Scientist: The target is a CARD domain-containing protein from Carangaria, and the binder is a 65-residue minibinder.

Target sequence: MTEEKLKSVRTQFVSRVSEPVLQKLLDKLLECGVITDDEMDLSGTAKRAAKARVVIDTVRRKGSEASSALISALCEEDQWLSTELNLT

Starting binder sequence: SDEEDEIADDLRDAGYALRQGTGSIAALERALRRARRYARRHRVSEDHREAIRVQEAVLERARRQ

Folding the sequences together gives this model.
Amino acid sequence: MTEEKLKSVRTQFVSRVSEPVLQKLLDKLLECGVITDDEMDLSGTAKRAAKARVVIDTVRRKGSEASSALISALCEEDQWLSTELNLT
Amino acid sequence: SDEEDEIADDLRDAGYALRQGTGSIAALERALRRARRYARRHRVSEDHREAIRVQEAVLERARRQ
């Protein structure tokens, strides 16, 4: 299941994702309706690692479609990282 | 600390820029030297050490082209 895959790579995602990628992921998730304006606003004040935790945990909690949307967005925005995490 | 976090974030950003073709090997090398120098002089988190290790791998791959 996609949310289980994200759980397995959570520590690596949080430690490795860069701020510019994280911002692009948030923008894409908002655009496609996976996260709400309130969730986006809360992320805006967090440091990089905390923001990354909110992103990955939010999509995992919301289910497989949300989790797949994050994976697709990451593949688009940082192909190297998606490959390193075995998400391709 | 704020300085430790800034150094690790700058290092991640330099590695990302190199992978995207908007940065340079030289810029990543400078960021790594800064991060390593900080780690020699201070106790650093696992996050800082992992940033160094990961971006060293990025640099190594870039040099083999």

Every structure and every outcome we discuss is computed by a structure prediction model; none has been tested at the bench. What happens to binding if we go with Asp13 to Leu, in the binder's helix 1? Asp13 sits against the target's Pro20.

Colleague: Binding gets weaker, by prediction, so the starting design remains the parent. Leu13 still rests against Pro20, but a hydrogen bond from the binder's Glu50 to the target's Ser15 disappears. The new side chain gives up a negative charge without gaining a new partner. That may be part of the cost, though the contacts explain the result only thinly.

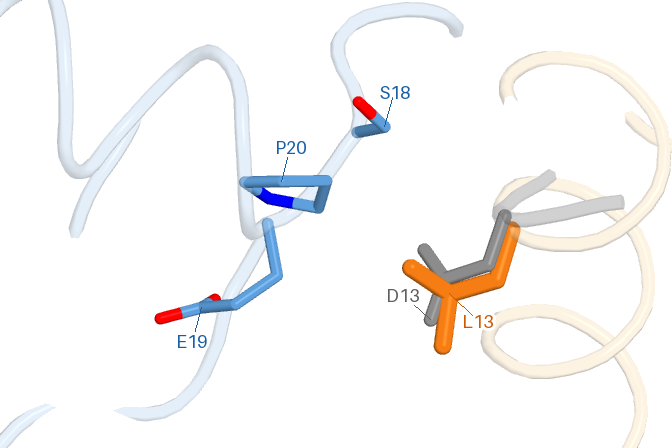
Close-up of Asp13 to Leu with target residues Ser18, Glu19 and Pro20; the old side chain is gray, the new one orange and the target blue. Throughout, dashed lines are the polar contacts of just the one model drawn; the description keeps to bonds found in a majority of the models.

Scientist: Tell me plainly whether Arg19 to Val helps or harms the binder's binding. What does Arg19 do now?

Colleague: It lies further along helix 1, where it forms a salt bridge with the target's Asp78 and lies against Trp80. As for the substitution, it harms, and the predicted loss is large. The parent stays. With Val19 the model no longer settles on a placement it trusts, so there are no new contacts to read. Valine is short and uncharged, so it cannot pair with Asp78, which probably matters here.

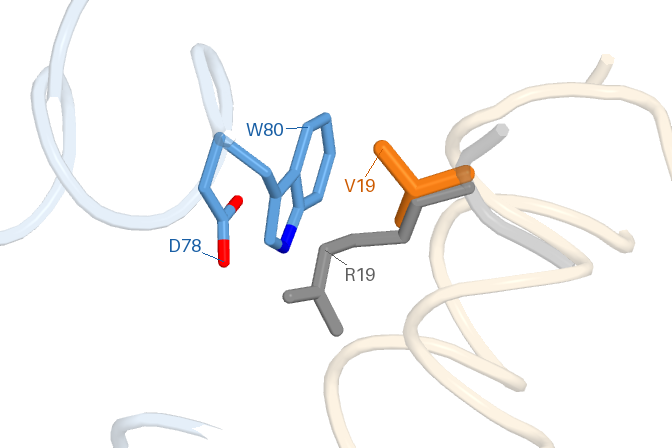
Close-up of Arg19 to Val with target residues Asp78 and Trp80.

Scientist: Now two substitutions together in helix 3, Glu50 to Asp and Ala57 to Arg. Glu50 hydrogen-bonds to the target's Ser15 and salt-bridges Arg16, while Ala57 has no lasting contact. How would binding to the target shift if the binder took on both?

Colleague: It would probably strengthen, by a large margin, and the pair becomes the new parent. Asp50 keeps the salt bridge with Arg16. Arg57 gains one with the target's Glu84, although it also sits near Arg16, which has the same charge. The binder's Asp47 trades its salt bridge with Arg48 for a hydrogen bond to Ser15. The added pairing with Glu84 may help, but this trial can't divide the credit between the two changes.

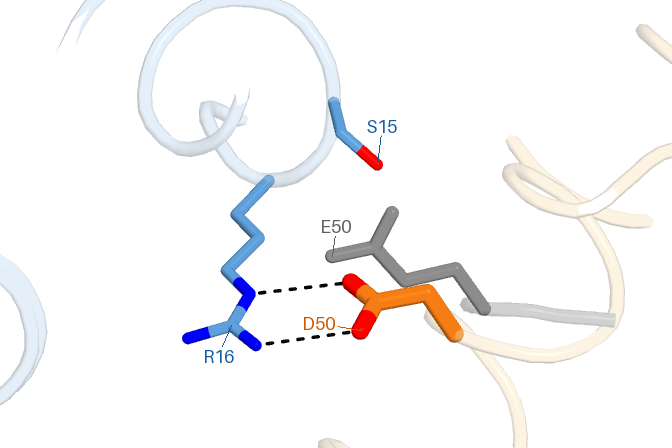
Close-up of Glu50 to Asp with target residues Ser15 and Arg16.

Scientist: What happens to binding if we go with Arg12 to Pro on that parent?

Colleague: Arg12, in helix 1, hydrogen-bonds to the backbone of the target's Ser15 and touches Ser18 and Arg48, the last a neighbor of like charge. With proline, binding improves in the prediction, and Pro12 joins the parent. It sits against Arg16, Ser18 and Arg48. Nearby, Asp13 now hydrogen-bonds to the backbone of Glu19, and Ala8 reaches Arg48 through its own backbone. Asp2 loses its salt bridge with Lys47, and Asp47 its hydrogen bond to Ser15. Taking a positive charge away from Arg48 is a likely reason for the gain.

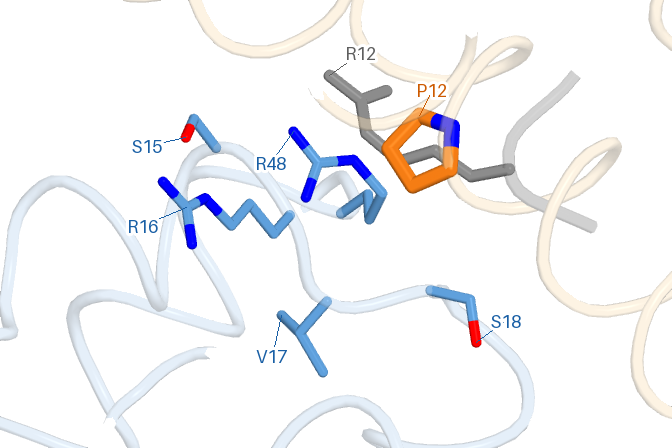
Close-up of Arg12 to Pro with target residues Ser15, Arg16, Val17, Ser18 and Arg48.

Scientist: Ala17, also in helix 1, has no lasting contact with the target. Tell me plainly whether Ala17 to Tyr helps or harms.

Colleague: Neither, really; predicted binding is about the same, and the parent keeps its alanine. Tyr17 does find the target's Pro20, but Tyr16 and Asp13 are already around that proline, so the extra ring may add little.

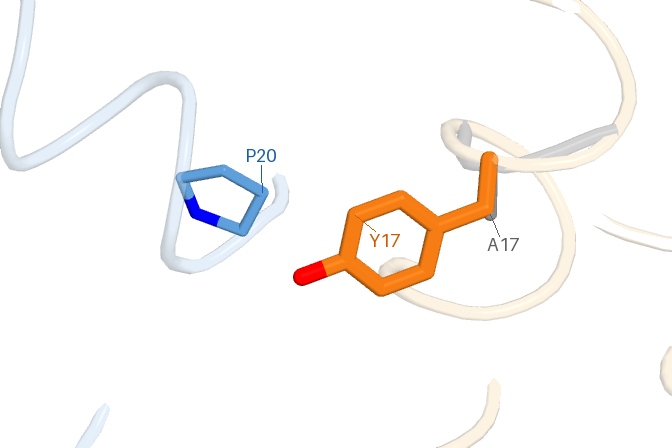
Close-up of Ala17 to Tyr with target residue Pro20.

Scientist: How would binding shift if the binder took on Asp47 to Ile? In the current parent, Asp47 of helix 3 only rests against the target's Ser15.

Colleague: It would probably strengthen, so Ile47 is carried forward. It keeps Ser15 and adds Val14, a greasy neighbor that suits isoleucine better than a charged aspartate, which is the likely reason. Around it, Pro12 picks up Val17 but leaves Ser18, Asp50 now also rests against Ser15, and Ala8 loses its backbone hydrogen bond to Arg48.

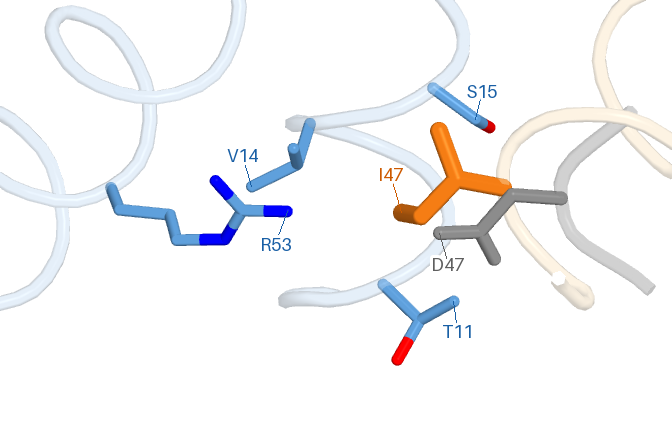
Close-up of Asp47 to Ile with target residues Thr11, Val14, Ser15 and Arg53.

Scientist: The parent has changed a good deal, so let's revisit Arg19 to Val. Arg19 still pairs with Asp78 and covers Trp80. What happens to binding this time?

Colleague: Binding gets weaker again in the prediction, though not as drastically as in the starting design. The parent is unchanged. The binder now holds its place, but Val19 has no lasting contact with the target, and Pro12's return to Ser18 doesn't make up for it. Losing both the charge and the reach of arginine fits the result.

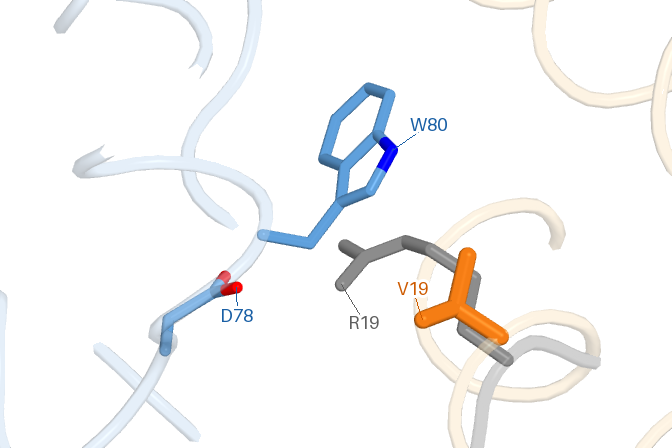
Close-up of Arg19 to Val in the later parent, with target residues Asp78 and Trp80.

Scientist: Tell me plainly whether Val54 to Ser helps or harms. Val54 is in helix 3, against the target's Arg16 and Trp80.

Colleague: Neither, really, by prediction, and valine stays in the parent. Ser54 keeps Arg16 but lets go of Trp80, and Tyr16 loses its touch on Asp78. Serine is smaller and more polar, so a loss would have been unsurprising. Perhaps Arg19 and Val58, which also cover Trp80, make up the difference.

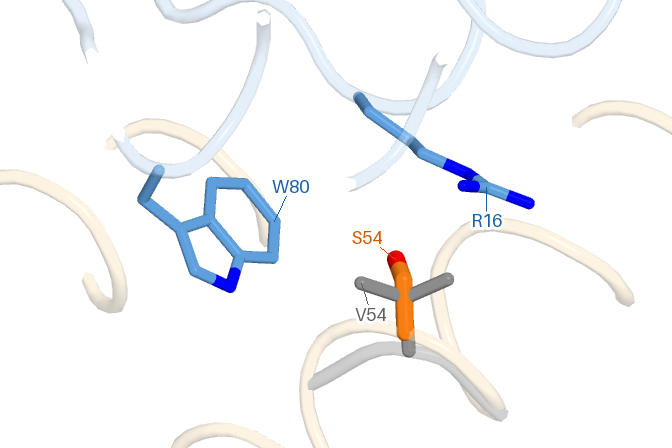
Close-up of Val54 to Ser with target residues Arg16 and Trp80.

Scientist: How would binding shift with Arg19 to Leu? It removes the charge that pairs with Asp78 but leaves a larger greasy side chain than valine for Trp80.

Colleague: It would likely weaken, and the parent stands. Leu19 does stay against Trp80, but the salt bridge with Asp78 is gone. Pro12 also swaps Val17 for Ser18. Since the contact with Trp80 survives, the missing charge is the likelier cause.

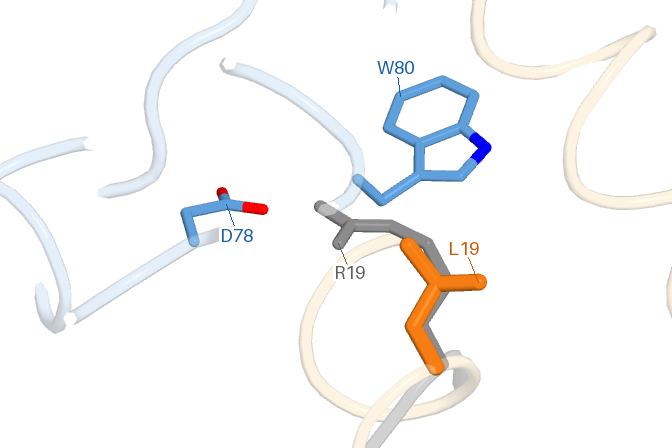
Close-up of Arg19 to Leu with target residues Asp78 and Trp80.

Scientist: Next, Ile47 to Asp together with Asp50 to Glu, which puts the starting residues back at both positions. Ile47 covers Val14 and Ser15; Asp50 hydrogen-bonds to Ser15, lies against it and salt-bridges Arg16. What happens to binding?

Colleague: Binding gets weaker, by prediction, and the parent keeps Ile47 and Asp50. Asp47 merely grazes the target's Thr11. Glu50 holds the salt bridge with Arg16 but loses Ser15, and Pro12 loses Val17. A charged side chain facing Val14 is a plausible cost, but the two changes can't be separated here.

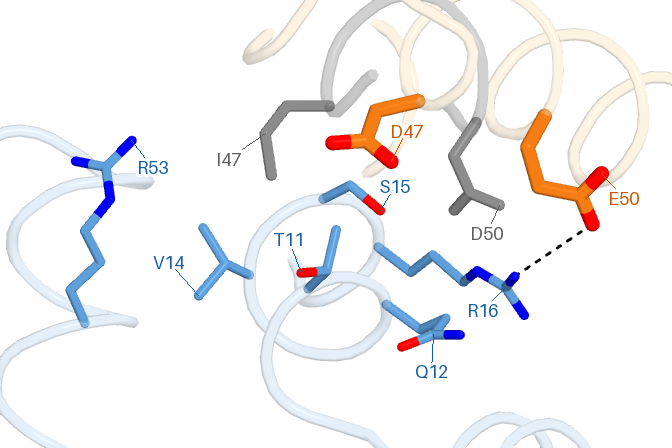
Close-up of Ile47 to Asp and Asp50 to Glu with target residues Thr11, Gln12, Val14, Ser15, Arg16 and Arg53.

Scientist: Tell me plainly whether Ile47 to Leu with Arg61 to Ile helps or harms. Arg61, near the end of helix 3, only brushes Trp80.

Colleague: Neither, really; predicted binding holds about level, and the parent is kept. Leu47 covers Val14 and Ser15 and adds Thr11, while Ile61 has no lasting contact. Elsewhere, Pro12 loses Val17 and Tyr16 its hydrogen bond to Lys24. Leucine is about as greasy as isoleucine, which may be why so little changes.

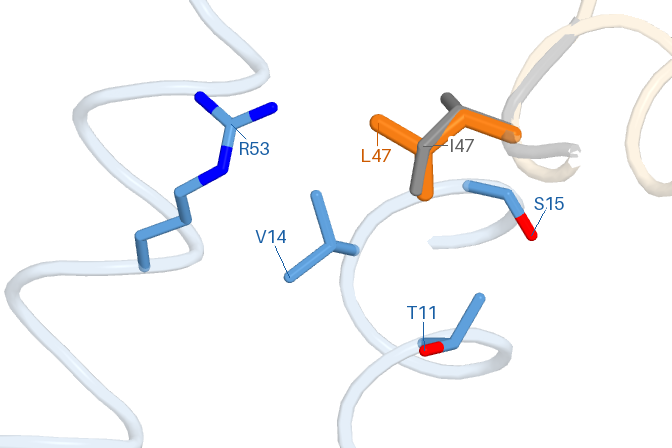
Close-up of Ile47 to Leu with target residues Thr11, Val14, Ser15 and Arg53.

Scientist: How would binding shift if the binder took on Asp50 to Tyr? That replaces the residue that holds Ser15 and Arg16.

Colleague: It would likely weaken, and severely, so the parent keeps Asp50. The model finds no placement it trusts for this variant, leaving no contacts to compare. Tyrosine is bulky and lacks the negative charge that pairs with Arg16, and either could be to blame.

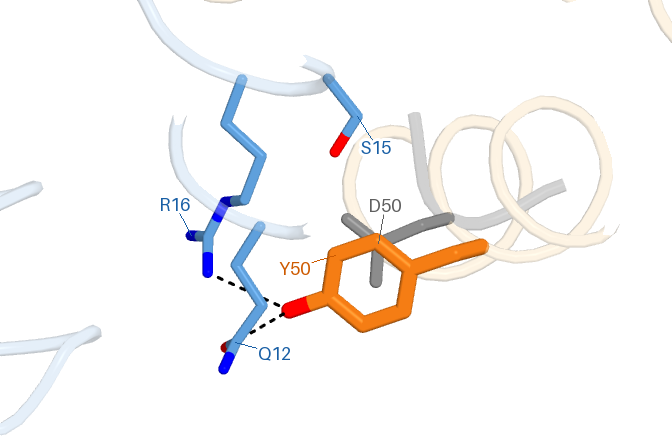
Close-up of Asp50 to Tyr with target residues Gln12, Ser15 and Arg16.

Scientist: What happens to binding if we go with Arg19 to Gly and Glu46 to Asp? Arg19 has its salt bridge with Asp78 and its contact with Trp80; Glu46, in helix 3, just reaches Thr11.

Colleague: Binding gets weaker in the prediction, and neither change is kept. Gly19 and Asp46 both lack lasting contacts. Tyr16 loses Asp78, and the binder's own Arg53 ends up near the target's Arg16, like charge facing like. Glycine has no side chain to replace what arginine did, a likely factor, though the trial doesn't isolate it.

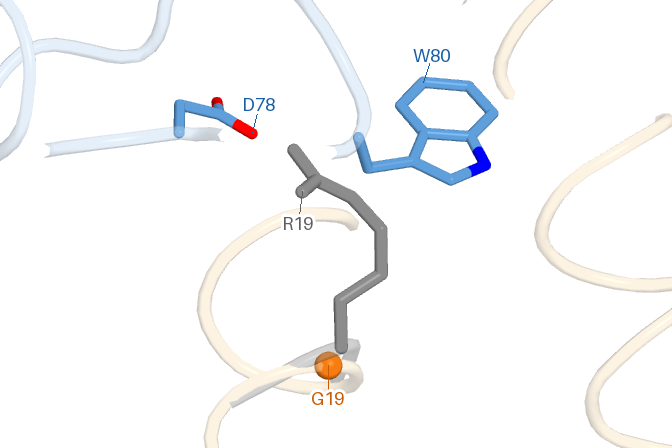
Close-up of Arg19 to Gly with target residues Asp78 and Trp80.

Scientist: Tell me plainly whether Arg19 to Asp helps or harms. It reverses the charge opposite Asp78.

Colleague: Harms, with a large predicted loss; the parent keeps arginine. The binder is modelled in a different position on the target, and Asp19 has no lasting contact there. Two negative charges would repel each other in the old arrangement, which may be why it is abandoned.

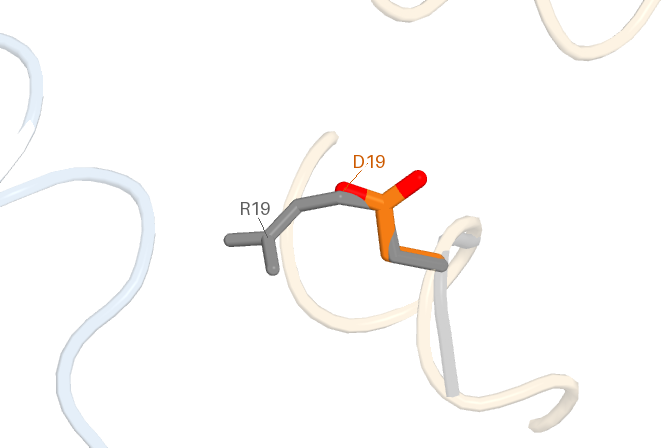
Close-up of Arg19 to Asp, with the old binder laid onto the new pose; no target residue is close enough to be drawn.

Scientist: How would binding shift with Arg57 to Met? Arg57 salt-bridges Glu84 but sits near the like-charged Arg16.

Colleague: It would probably not shift, and Arg57 remains in the parent. Met57 gives up Glu84 and lies against Trp80 instead. A greasy contact with that aromatic ring may offset the lost charge pairing.

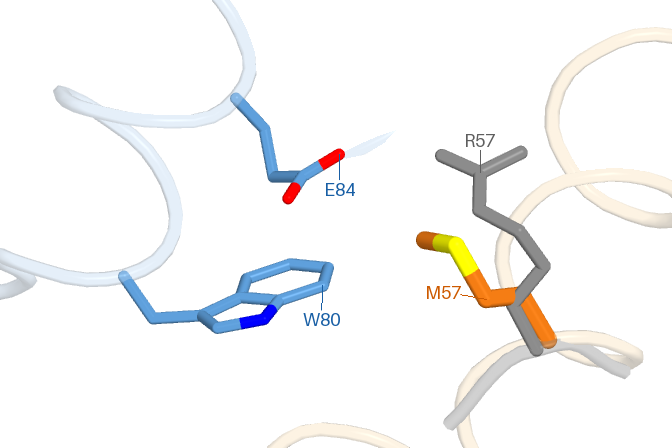
Close-up of Arg57 to Met with target residues Trp80 and Glu84.

Scientist: What happens to binding if we go with Arg61 to Ala, trimming the side chain that brushes Trp80?

Colleague: Nothing really; it's predicted to be roughly unchanged, and the parent stays as it is. Ala61 has no lasting contact, while Glu46 settles more firmly against Thr11. Arg61 had little hold on the target, so there was probably little to lose.

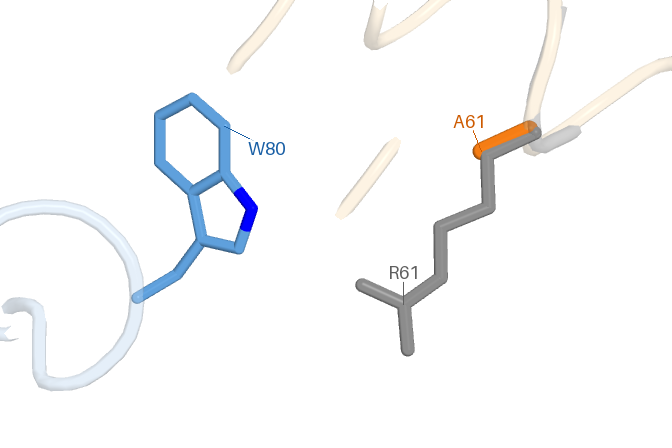
Close-up of Arg61 to Ala with target residue Trp80.

Scientist: Tell me plainly whether Ala51 to Trp helps or harms. Ala51 is in helix 3, at the edge of Ser15.

Colleague: Harms, and by a wide predicted margin, so alanine stays. Trp51 does gain contacts, with Arg16 and Trp80. But Ile47 leaves Val14 and Ser15 for Gln12 and a backbone hydrogen bond to Arg16, and Pro12 trades Val17 for Ser18. The bulk of tryptophan probably pushes its neighbors out of place.

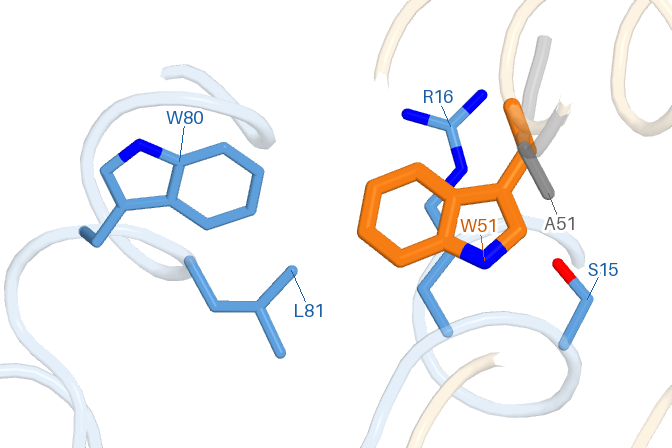
Close-up of Ala51 to Trp, with the old binder laid onto the new pose, and target residues Ser15, Arg16, Trp80 and Leu81.

Scientist: How would binding shift with Tyr16 to Leu and Arg19 to Lys together? Tyr16 touches Ser18, Pro20, Val21 and Asp78 and hydrogen-bonds to Lys24; Arg19 holds Asp78 and Trp80.

Colleague: It would likely weaken, by a large margin, and the parent is retained. The model has no trusted placement for this variant. Leucine can't make tyrosine's hydrogen bond to Lys24, which may contribute. Lysine keeps the positive charge, yet the pair still fails, and the trial can't say which change does the damage.

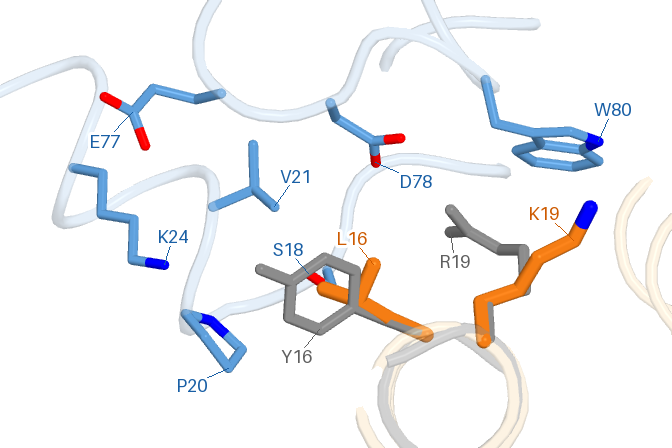
Close-up of Tyr16 to Leu and Arg19 to Lys, laid onto the earlier design's pose, with target residues Ser18, Pro20, Val21, Lys24, Glu77, Asp78 and Trp80.

Scientist: Which design comes out best overall?

Colleague: The parent set by Asp47 to Ile. It carries Arg12 to Pro, Asp47 to Ile, Glu50 to Asp and Ala57 to Arg, and is predicted to bind far better than the starting design.

Final binder sequence: SDEEDEIADDLPDAGYALRQGTGSIAALERALRRARRYARRHRVSEIHRDAIRVQERVLERARRQ

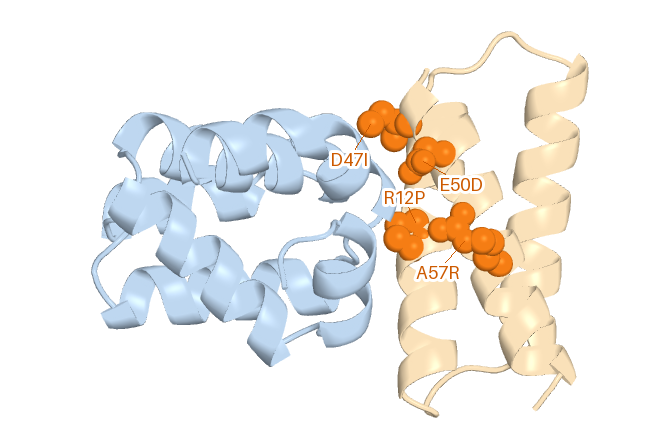
The whole final complex, with the target pale blue, the binder pale orange and the side chains that differ from the start as orange spheres.

Scientist: So what does this target want from a binder?

Colleague: The predictions favor arginine at position 19, facing Asp78 and Trp80. Every replacement tried there scores worse, although glycine and lysine were tested only alongside other changes. Tyr16 spans Pro20, Val21 and Lys24 and looks worth keeping, but it was never changed alone.

In helix 3, position 47 wants a greasy, mid-sized side chain against Val14 and Ser15; isoleucine and leucine both serve. Position 50 wants a negative charge for Arg16. Aspartate also holds Ser15, but its edge over glutamate was never isolated. Tyrosine there is strongly disfavored.

At position 12, compact, uncharged proline is favored over arginine beside Arg48. Asp13 is better left alone than made leucine, at least in the starting design. Position 57 accepts arginine for Glu84 or methionine for Trp80. Positions 17, 54 and 61 look tolerant of the changes tried.

What to avoid is losing or reversing the charge opposite Asp78, and forcing a bulky ring in at position 51. A new contact is no gain if it displaces better ones.